The target is a YolD-like family protein from Clostridia.

Target sequence: MSIQNRAKIFAPCATLKGYEKAIEAKQRIVVDKIELSEETKEFLDMQLNKINNLLLQKKHPIITVVYFQGDNKNIDEKGEYIQFTGMVAKLNVVSRIIQIVEKRIFFDDIYAITGEEIEL

Starting nanobody, numbered sequentially like the target: EVQLVESGGGLVQAGESLRLSCAASGSVSNIRRMGWYRQPPGKQREGVAAIDRFDGTVYAESVKGRFAISKANAKNTVYLQMNSLRPEDTAVYYCKVRVGDSAYWGQGTQVTVSS

Modelled complex:
């Protein structure tokens, strides 16, 4: 339990910080958005439904999300993939946005979600 | 299924204007971004302008101040107003529409600017 919680909080955050420092030391690297298979989209939808059900039960899971953050200054729709770990604050199925801590992420920009509380 | 219908291309003289339009139809409830790209003769396709659902715009440096992108949300239509056209603007112009995580391309419309 405690080892797993430390790994969720520390390792993903430390990895993201080290990656961000490498990006800051070099110029910003942008890539194309990856279009997901229908099978992957269905899997993500199931994960998001499970998160929504947990929130309806007043449970706020800690998840790790990899998502595409587009650069609106990049006309070719290039951007970067960001890995972020945090507690889910809100999920809105109408606007198709999930909020993790202060980060608001469109469902359509999500590449992958992991977390013990949402394992299918 | 998304269908794109482009119009407005043609042959004009340098200094004149053209207005391109691209109407999207079908499964278009979640349009995230609409844009224009062009392929000049013998060159790779390049971005011209784009507009997102919050009206944020981006332009290629070569067209800033001359071209203006706009949209009509009720019609799911994006426009490109091209002023002060130059021979180097000669290209096939393509509409690109992002719906959800998928991109759709138009068939292209020829714009030819003679000196």
């Amino acid at each position: 339990m405690s080892i797993q919680n430390r790994a969720k909080i520390f390792a993903p955050c430390a990895t993201l910080k080290g990656y961000e420092k490498a990006i800051e030391a070099k110029q910003r690297i942008v890539v194309d958005k990856i279009e997901l298979s229908e099978e992957t989209k269905e899997f993500l939808d199931m994960q998001l439904n499970k998160i929504n059900n947990l929130l309806l039960q007043k449970k706020h899971p800690i998840i790790t999300v990899v998502y595409f953050q587009g650069d609106n200054k990049n006309i070719d729709e290039k951007g970067e993939y960001i890995q972020f770990t945090g507690m889910v604050a809100k999920l809105n199925v109408v606007s198709r946005i999930i909020q993790i801590v202060e980060k608001r992420i469109f469902f359509d920009d999500i590449y992958a979600i992991t977390g013990e509380e949402i394992e299918l | 299924e998304v269908q794109l219908v482009e119009s407005g291309g043609g042959l004009v003289q340098a200094g004149e204007s053209l207005r391109l339009s691209c109407a999207a139809s079908g499964s278009v409830s979640n349009i995230r971004r609409m844009g224009w790209y062009r392929q000049p003769p013998g060159k790779q396709r390049e971005g011209v302008a784009a507009i997102d659902r919050f009206d944020g715009t981006v332009y290629a440096e070569s067209v800033k101040g001359r071209f203006a992108i706009s949209k009509a949300n009720a019609k799911n239509t994006v426009y490109l107003q091209m002023n002060s056209l130059r021979p180097e603007d000669t290209a096939v112009y393509y509409c690109k529409v992002r719906v959800g995580d998928s991109a759709y391309w138009g068939q292209g419309t020829q714009v030819t600017v003679s000196s």

All structures and binding effects here are computed predictions, not measurements.

## Trial 1

Q: Is predicted binding worse or better with threonine in place of the binder's Ser102, in CDR3?

A: Neither; it is about the same. The starting design has no reliable placement on the target, and Thr102 only grazes the target's Glu35 and Lys41. The starting design remains the reference, the best design so far.

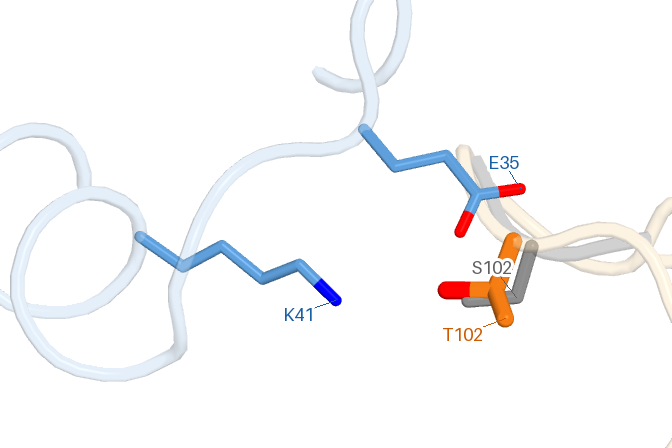
Threonine replacing Ser102 near target Glu35 and Lys41, with the old side chain gray, the new one orange and target residues blue. Dashes in these pictures mark polar contacts in a single prediction; the text counts only contacts that most of the models share.

## Trial 2

Q: Does isoleucine in place of the binder's Ala103, in CDR3, weaken predicted binding?

A: Yes, it does. Neither version docks convincingly, so contacts cannot explain the loss. Ala103 stays.

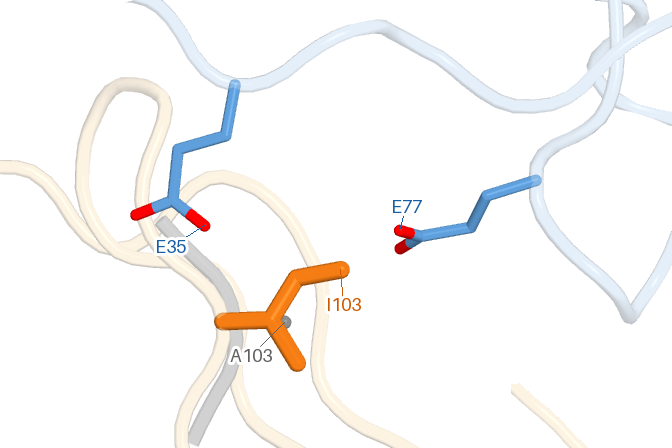
Isoleucine replacing Ala103, with target Glu35 and Glu77.

## Trial 3

Q: Do serine in place of the binder's Arg32 (CDR1) and isoleucine in place of Gly100 (CDR3) hurt predicted binding?

A: Yes, they hurt it. The pair removes a positive charge and adds bulk to a loop, but the placement stays uncertain and neither mutation can be singled out. Both are dropped.

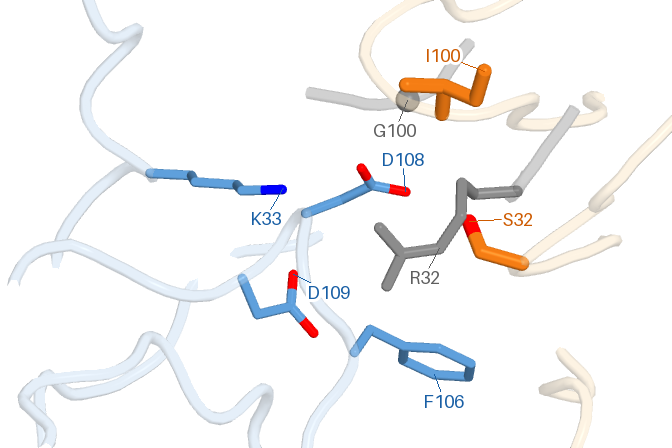
The Ser32 and Ile100 mutations, with target Lys33, Phe106, Asp108 and Asp109.

## Trial 4

Q: What would you expect with isoleucine in place of the binder's Val58 (CDR2) and threonine in place of Gly100?

A: Expect weaker binding, likely. Again, no dependable complex offers an explanation, and neither mutation is kept.

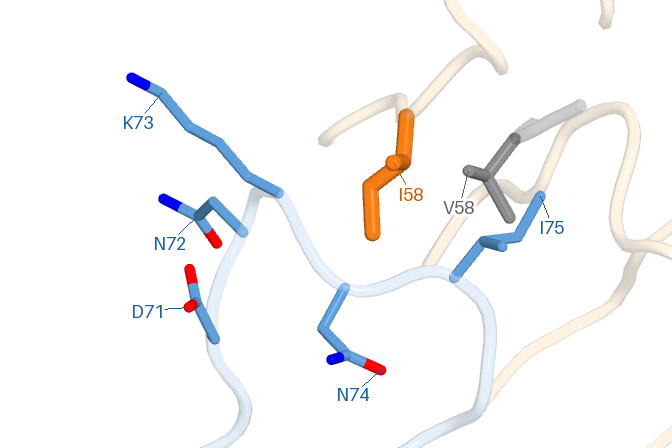
Isoleucine replacing Val58, with target residues Asp71 to Ile75.

## Trial 5

Q: Is a binder with lysine in place of Arg33, in CDR1, predicted to bind less well than the reference?

A: Yes, less well. Lysine keeps the charge but has fewer hydrogen-bond donors, though with both placements uncertain the cause is unknown. Arg33 stays.

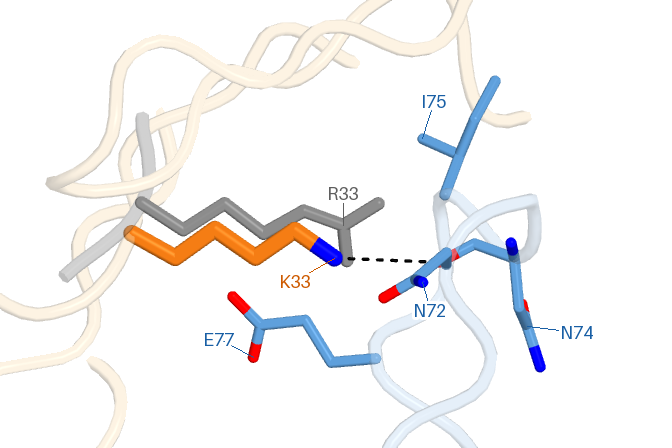
Lysine replacing Arg33, with target Asn72, Asn74, Ile75 and Glu77.

## Trial 6

Q: Is predicted binding worse or better with lysine in place of the binder's Arg32?

A: Worse. There are no trustworthy contacts to compare, but positive charge alone apparently does not replace this arginine, which is retained.

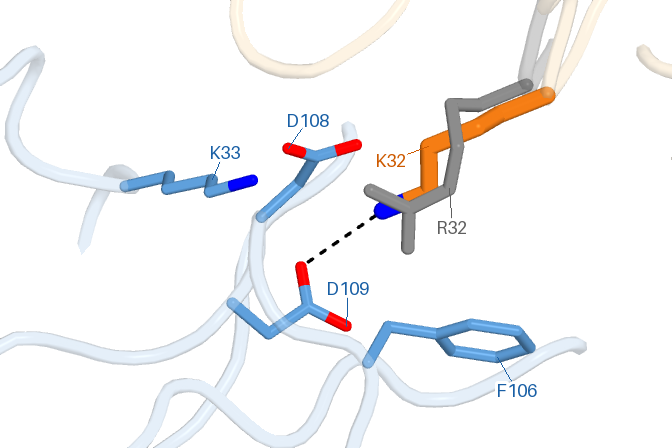
Lysine replacing Arg32, with target Lys33, Phe106, Asp108 and Asp109.

## Trial 7

Q: Does arginine in place of the binder's Asp101, in CDR3, weaken predicted binding?

A: No, it greatly strengthens it. The previously unsettled binder now has a defined placement, with Arg101 forming a salt bridge to the target's Asp45 and packing against its Lys41 and Asp108. A long, positive side chain plausibly suits these acidic residues much better than aspartate, despite the like charge of target Arg96 nearby. This variant becomes the reference.

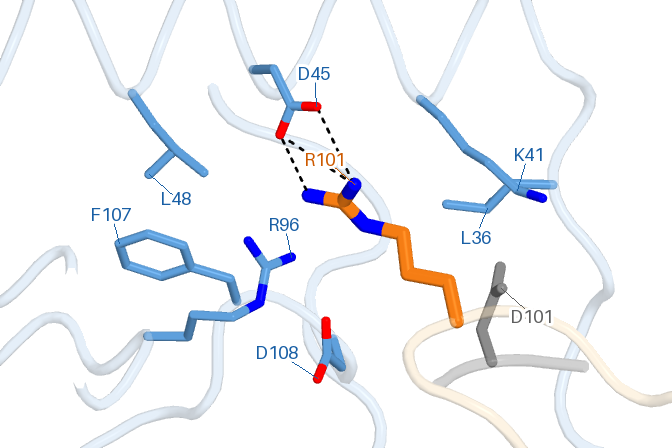
Arginine replacing Asp101, with target residues including Lys41, Asp45, Arg96 and Asp108.

## Trial 8

Q: Does valine in place of the binder's Arg101 hurt predicted binding?

A: Yes, severely. Short, uncharged valine cannot form the salt bridge to target Asp45, and the model no longer places the binder reliably. Arg101 stays.

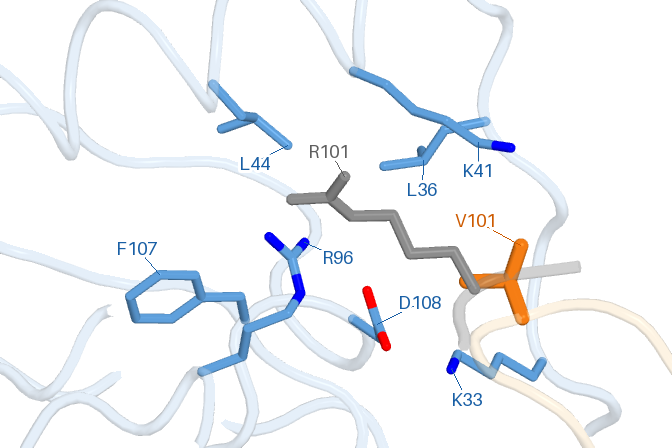
Valine replacing Arg101, with target residues including Leu36, Lys41 and Asp108.

## Trial 9

Q: What would you expect with tyrosine in place of the binder's Arg101?

A: Expect much weaker binding. Tyrosine still packs against the target's Lys41 and Asp108 and adds Leu36, but the salt bridge to Asp45 is gone. The binder's framework Tyr37 also stops packing against target Ile75. Bulk seems a poor substitute for charge, and the reference stands.

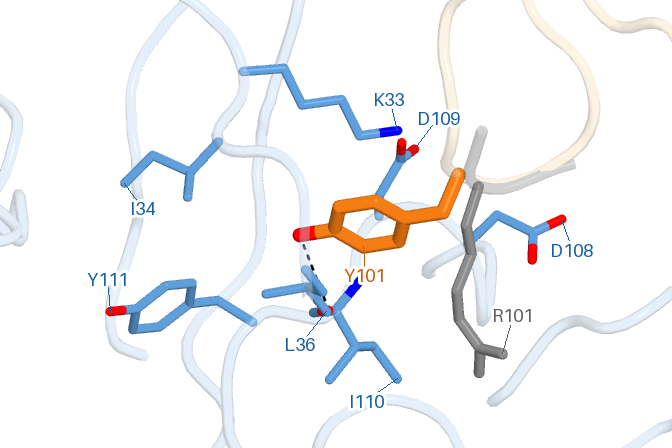
Tyrosine replacing Arg101, with target residues including Leu36 and Asp108.

## Trial 10

Q: Is a binder with asparagine in place of Ser102 predicted to bind less well than the reference?

A: Yes, far less well. Ser102 now hydrogen-bonds to the target's Lys41, whereas the variant has no clear placement. The larger amide may fit poorly where a hydroxyl serves, consistent with threonine being tolerated earlier. Ser102 stays.

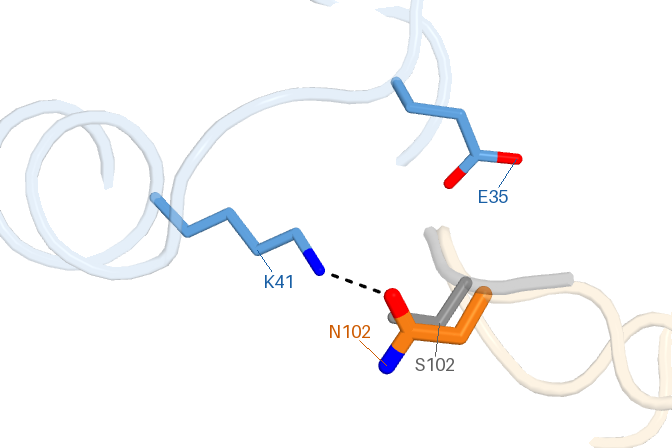
Asparagine replacing Ser102, with target Glu35 and Lys41.

## Trial 11

Q: Is predicted binding worse or better with leucine in place of the binder's Ala103?

A: Better. Alanine only brushes the target's Glu35, while leucine packs against it, presumably along its carbon stem.

Other contacts shift too. The binder's Arg33 and Tyr37 gain hydrogen bonds to target Asn72 and Asp76, respectively, and its Ala50 packs against target Ile75. Meanwhile, binder Arg33 and Tyr37 lose their packing and backbone hydrogen bond, respectively, with target Ile75, and binder Val58 leaves target Lys73.

Isoleucine's earlier failure could reflect its different branching or the absence of Arg101 then. Leu103 joins the reference.

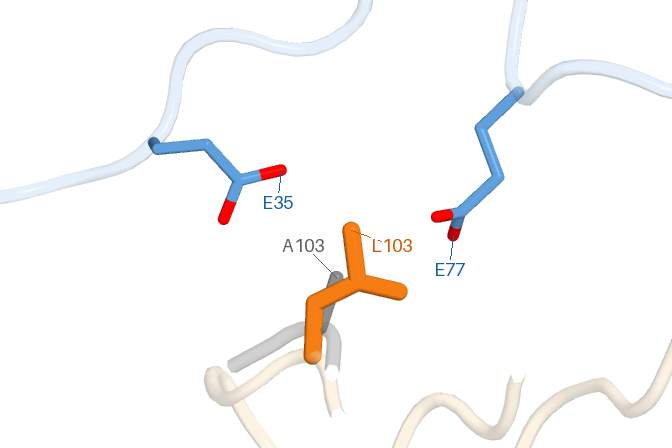
Leucine replacing Ala103, with target Glu35 and Glu77.

## Trial 12

Q: Do aspartate in place of the binder's Arg33 and serine in place of Asp52 (CDR2) weaken predicted binding?

A: Yes, greatly. In the reference, both residues hydrogen-bond to the target's Asn72, and Arg33 also bonds to the backbone of target Asn74 and Ile75 and packs against Glu77. The variant has no credible placement. Aspartate beside this acidic loop may be repelled, but the two mutations' effects cannot be separated. Both are dropped.

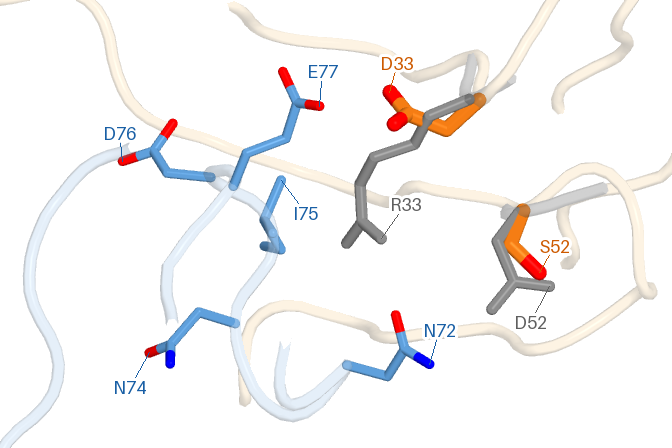
The Asp33 and Ser52 variant laid onto the earlier pose, with target Asn72 and Asn74 to Glu77.

## Trial 13

Q: Does glutamine in place of the binder's Arg33 hurt predicted binding?

A: Yes, badly. Glutamine keeps the packing against target Glu77 but none of the hydrogen bonds. The binder's Arg32 also stops packing against target Asp108, and its Lys96 loses a salt bridge to target Asp76. Since lysine also fared worse, arginine's reach and multiple donors probably matter. Arg33 stays.

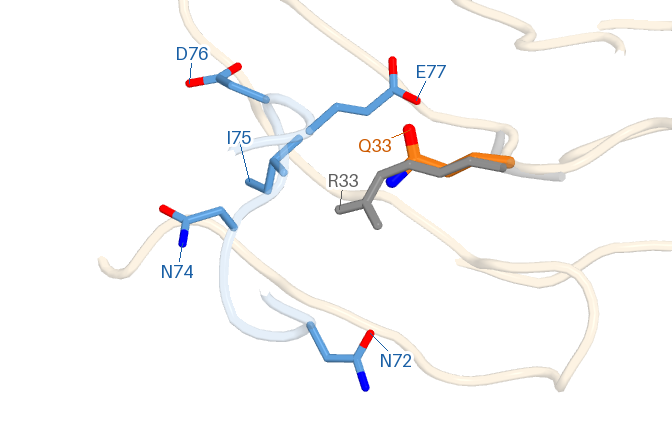
Glutamine replacing Arg33, with target Asn72 and Asn74 to Glu77.

## Trial 14

Q: What would you expect with isoleucine in place of the binder's Arg32 and valine in place of Arg98 (CDR3)?

A: Expect far weaker binding. Arg32 forms a salt bridge with target Asp109 and packs against Asp108, while Arg98 bridges to target Glu35 and Glu77. Hydrophobic replacements cannot pair with these acids, and the placement becomes unreliable. That loss apparently outweighs any relief of repulsion from target Lys33, which lies near both arginines. Neither mutation can be blamed alone, and neither is kept.

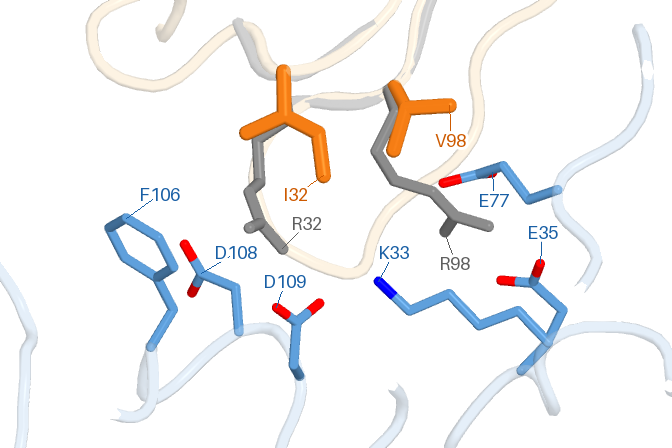
The Ile32 and Val98 variant laid onto the earlier pose, with target residues including Glu35, Glu77 and Asp109.

## Trial 15

Q: Is a binder with asparagine in place of Arg101 predicted to bind less well than the reference?

A: Yes, much less well. Asparagine is polar but lacks the length and charge to bridge to target Asp45, and the docking becomes uncertain. Arg101 stays.

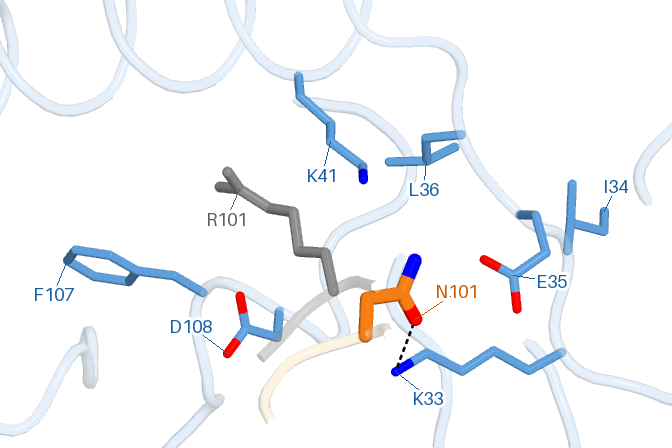
Asparagine replacing Arg101, with target residues including Lys41 and Asp108.

## Trial 16

Q: Is predicted binding worse or better with isoleucine in place of the binder's Tyr59 (CDR2) and lysine in place of Gly100?

A: Better. Position 59 only skims target Ile75 either way. Gly100 grazes target Asp108, whereas Lys100 packs against target Arg96 despite their like charges. The binder's Asn30 trades a hydrogen bond to target Asp108 for packing against Arg96, and its Val58 regains contact with target Lys73. Added packing may explain the gain, but neither mutation is isolated. Both enter the reference.

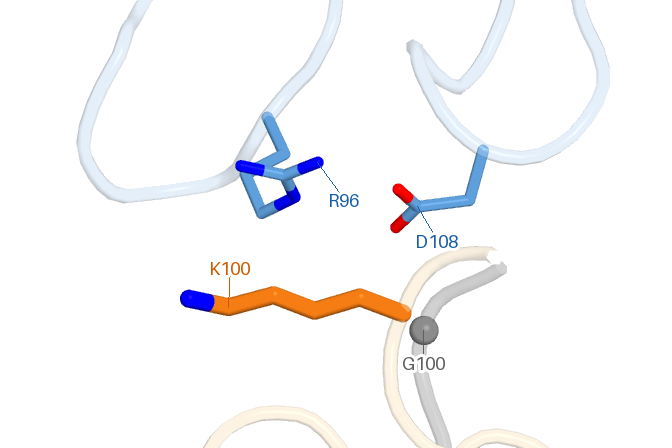
Lysine replacing Gly100, with target Arg96 and Asp108.

## Trial 17

Q: Do glutamine in place of the binder's Arg32 and glycine in place of Lys100 weaken predicted binding?

A: Yes, they do. Gln32 hydrogen-bonds to target Asp108 but loses arginine's salt bridge to Asp109 and its packing against Phe106 and Asp108. Binder positions 100 and 30 both stop packing against target Arg96. Binder Asn30, Val58 and Arg98 gain contacts with target Asp108, Asn72 and Glu77, respectively, apparently without compensating. Either mutation could be responsible, and both are dropped.

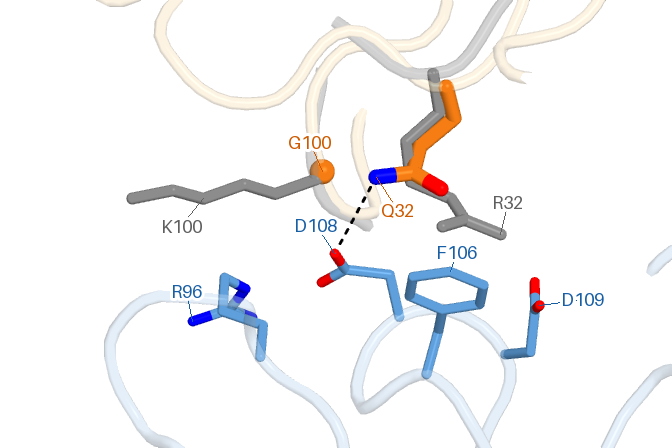
The Gln32 and Gly100 mutations, with target Arg96, Phe106, Asp108 and Asp109.

## Trial 18

Q: Does phenylalanine in place of the binder's Arg32 hurt predicted binding?

A: Yes, it hurts it. The ring still packs against target Phe106, and binder Arg98 gains packing against target Glu77, but the Asp109 salt bridge and Asp108 contact disappear. This site seems to need charge as well as a flat packing surface. Arg32 stays.

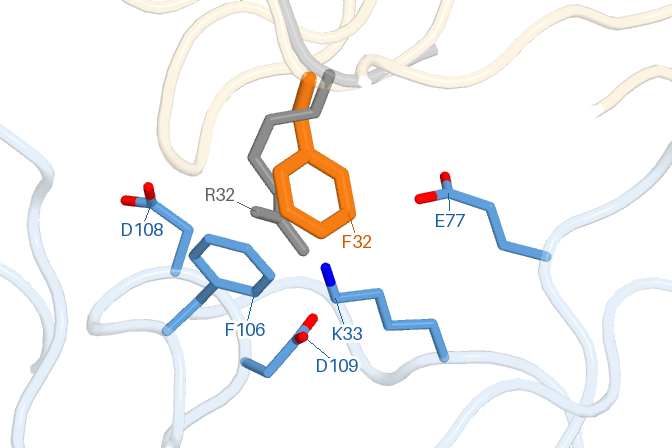
Phenylalanine replacing Arg32, with target residues including Phe106, Asp108 and Asp109.

## What the predictions favor

The best design overall comes from trial 16 and carries Ile59, Lys100, Arg101 and Leu103. It is predicted to bind far better than the starting design, with a confidently modelled interface.

Final sequence: EVQLVESGGGLVQAGESLRLSCAASGSVSNIRRMGWYRQPPGKQREGVAAIDRFDGTVIAESVKGRFAISKANAKNTVYLQMNSLRPEDTAVYYCKVRVKRSLYWGQGTQVTVSS

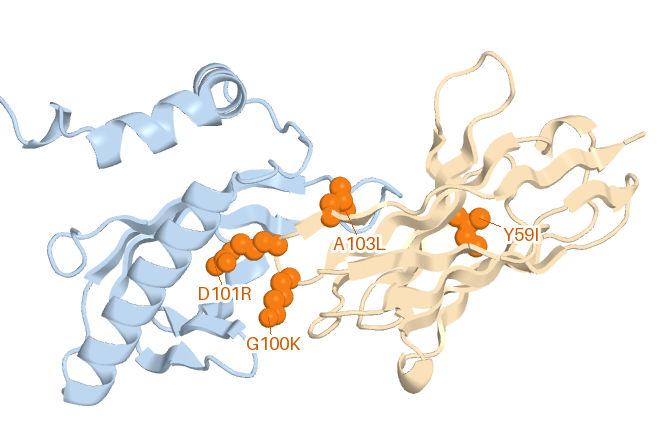
The final complex, with the target pale blue, the binder pale orange and side chains that differ from the start as orange spheres.

Above all, the predictions favor binder arginines that meet the target's acidic residues. Arg101 pairs with target Asp45, Arg32 with Asp109, and Arg98 with Glu35 and Glu77, although position 98 is never varied alone. Binder Arg33 supplies hydrogen bonds to the backbone of target Asn74 and Ile75.

Around target Ile75, the binder's Tyr37, Ala50 and Val58 provide packing, with Tyr37 also hydrogen-bonding to that loop, while binder Arg53 rests against target Phe106. In CDR3, the predictions favor a small hydroxyl at 102 for target Lys41 and leucine at 103. Lys100, which packs against target Arg96, and Ile59 are supported only as a pair.

They disfavor neutral or acidic residues at binder position 101, asparagine at 102, and replacing Arg32 or Arg33, even with lysine. Nearby positive charges on the target appear tolerable when a side chain also makes a salt bridge or packs well.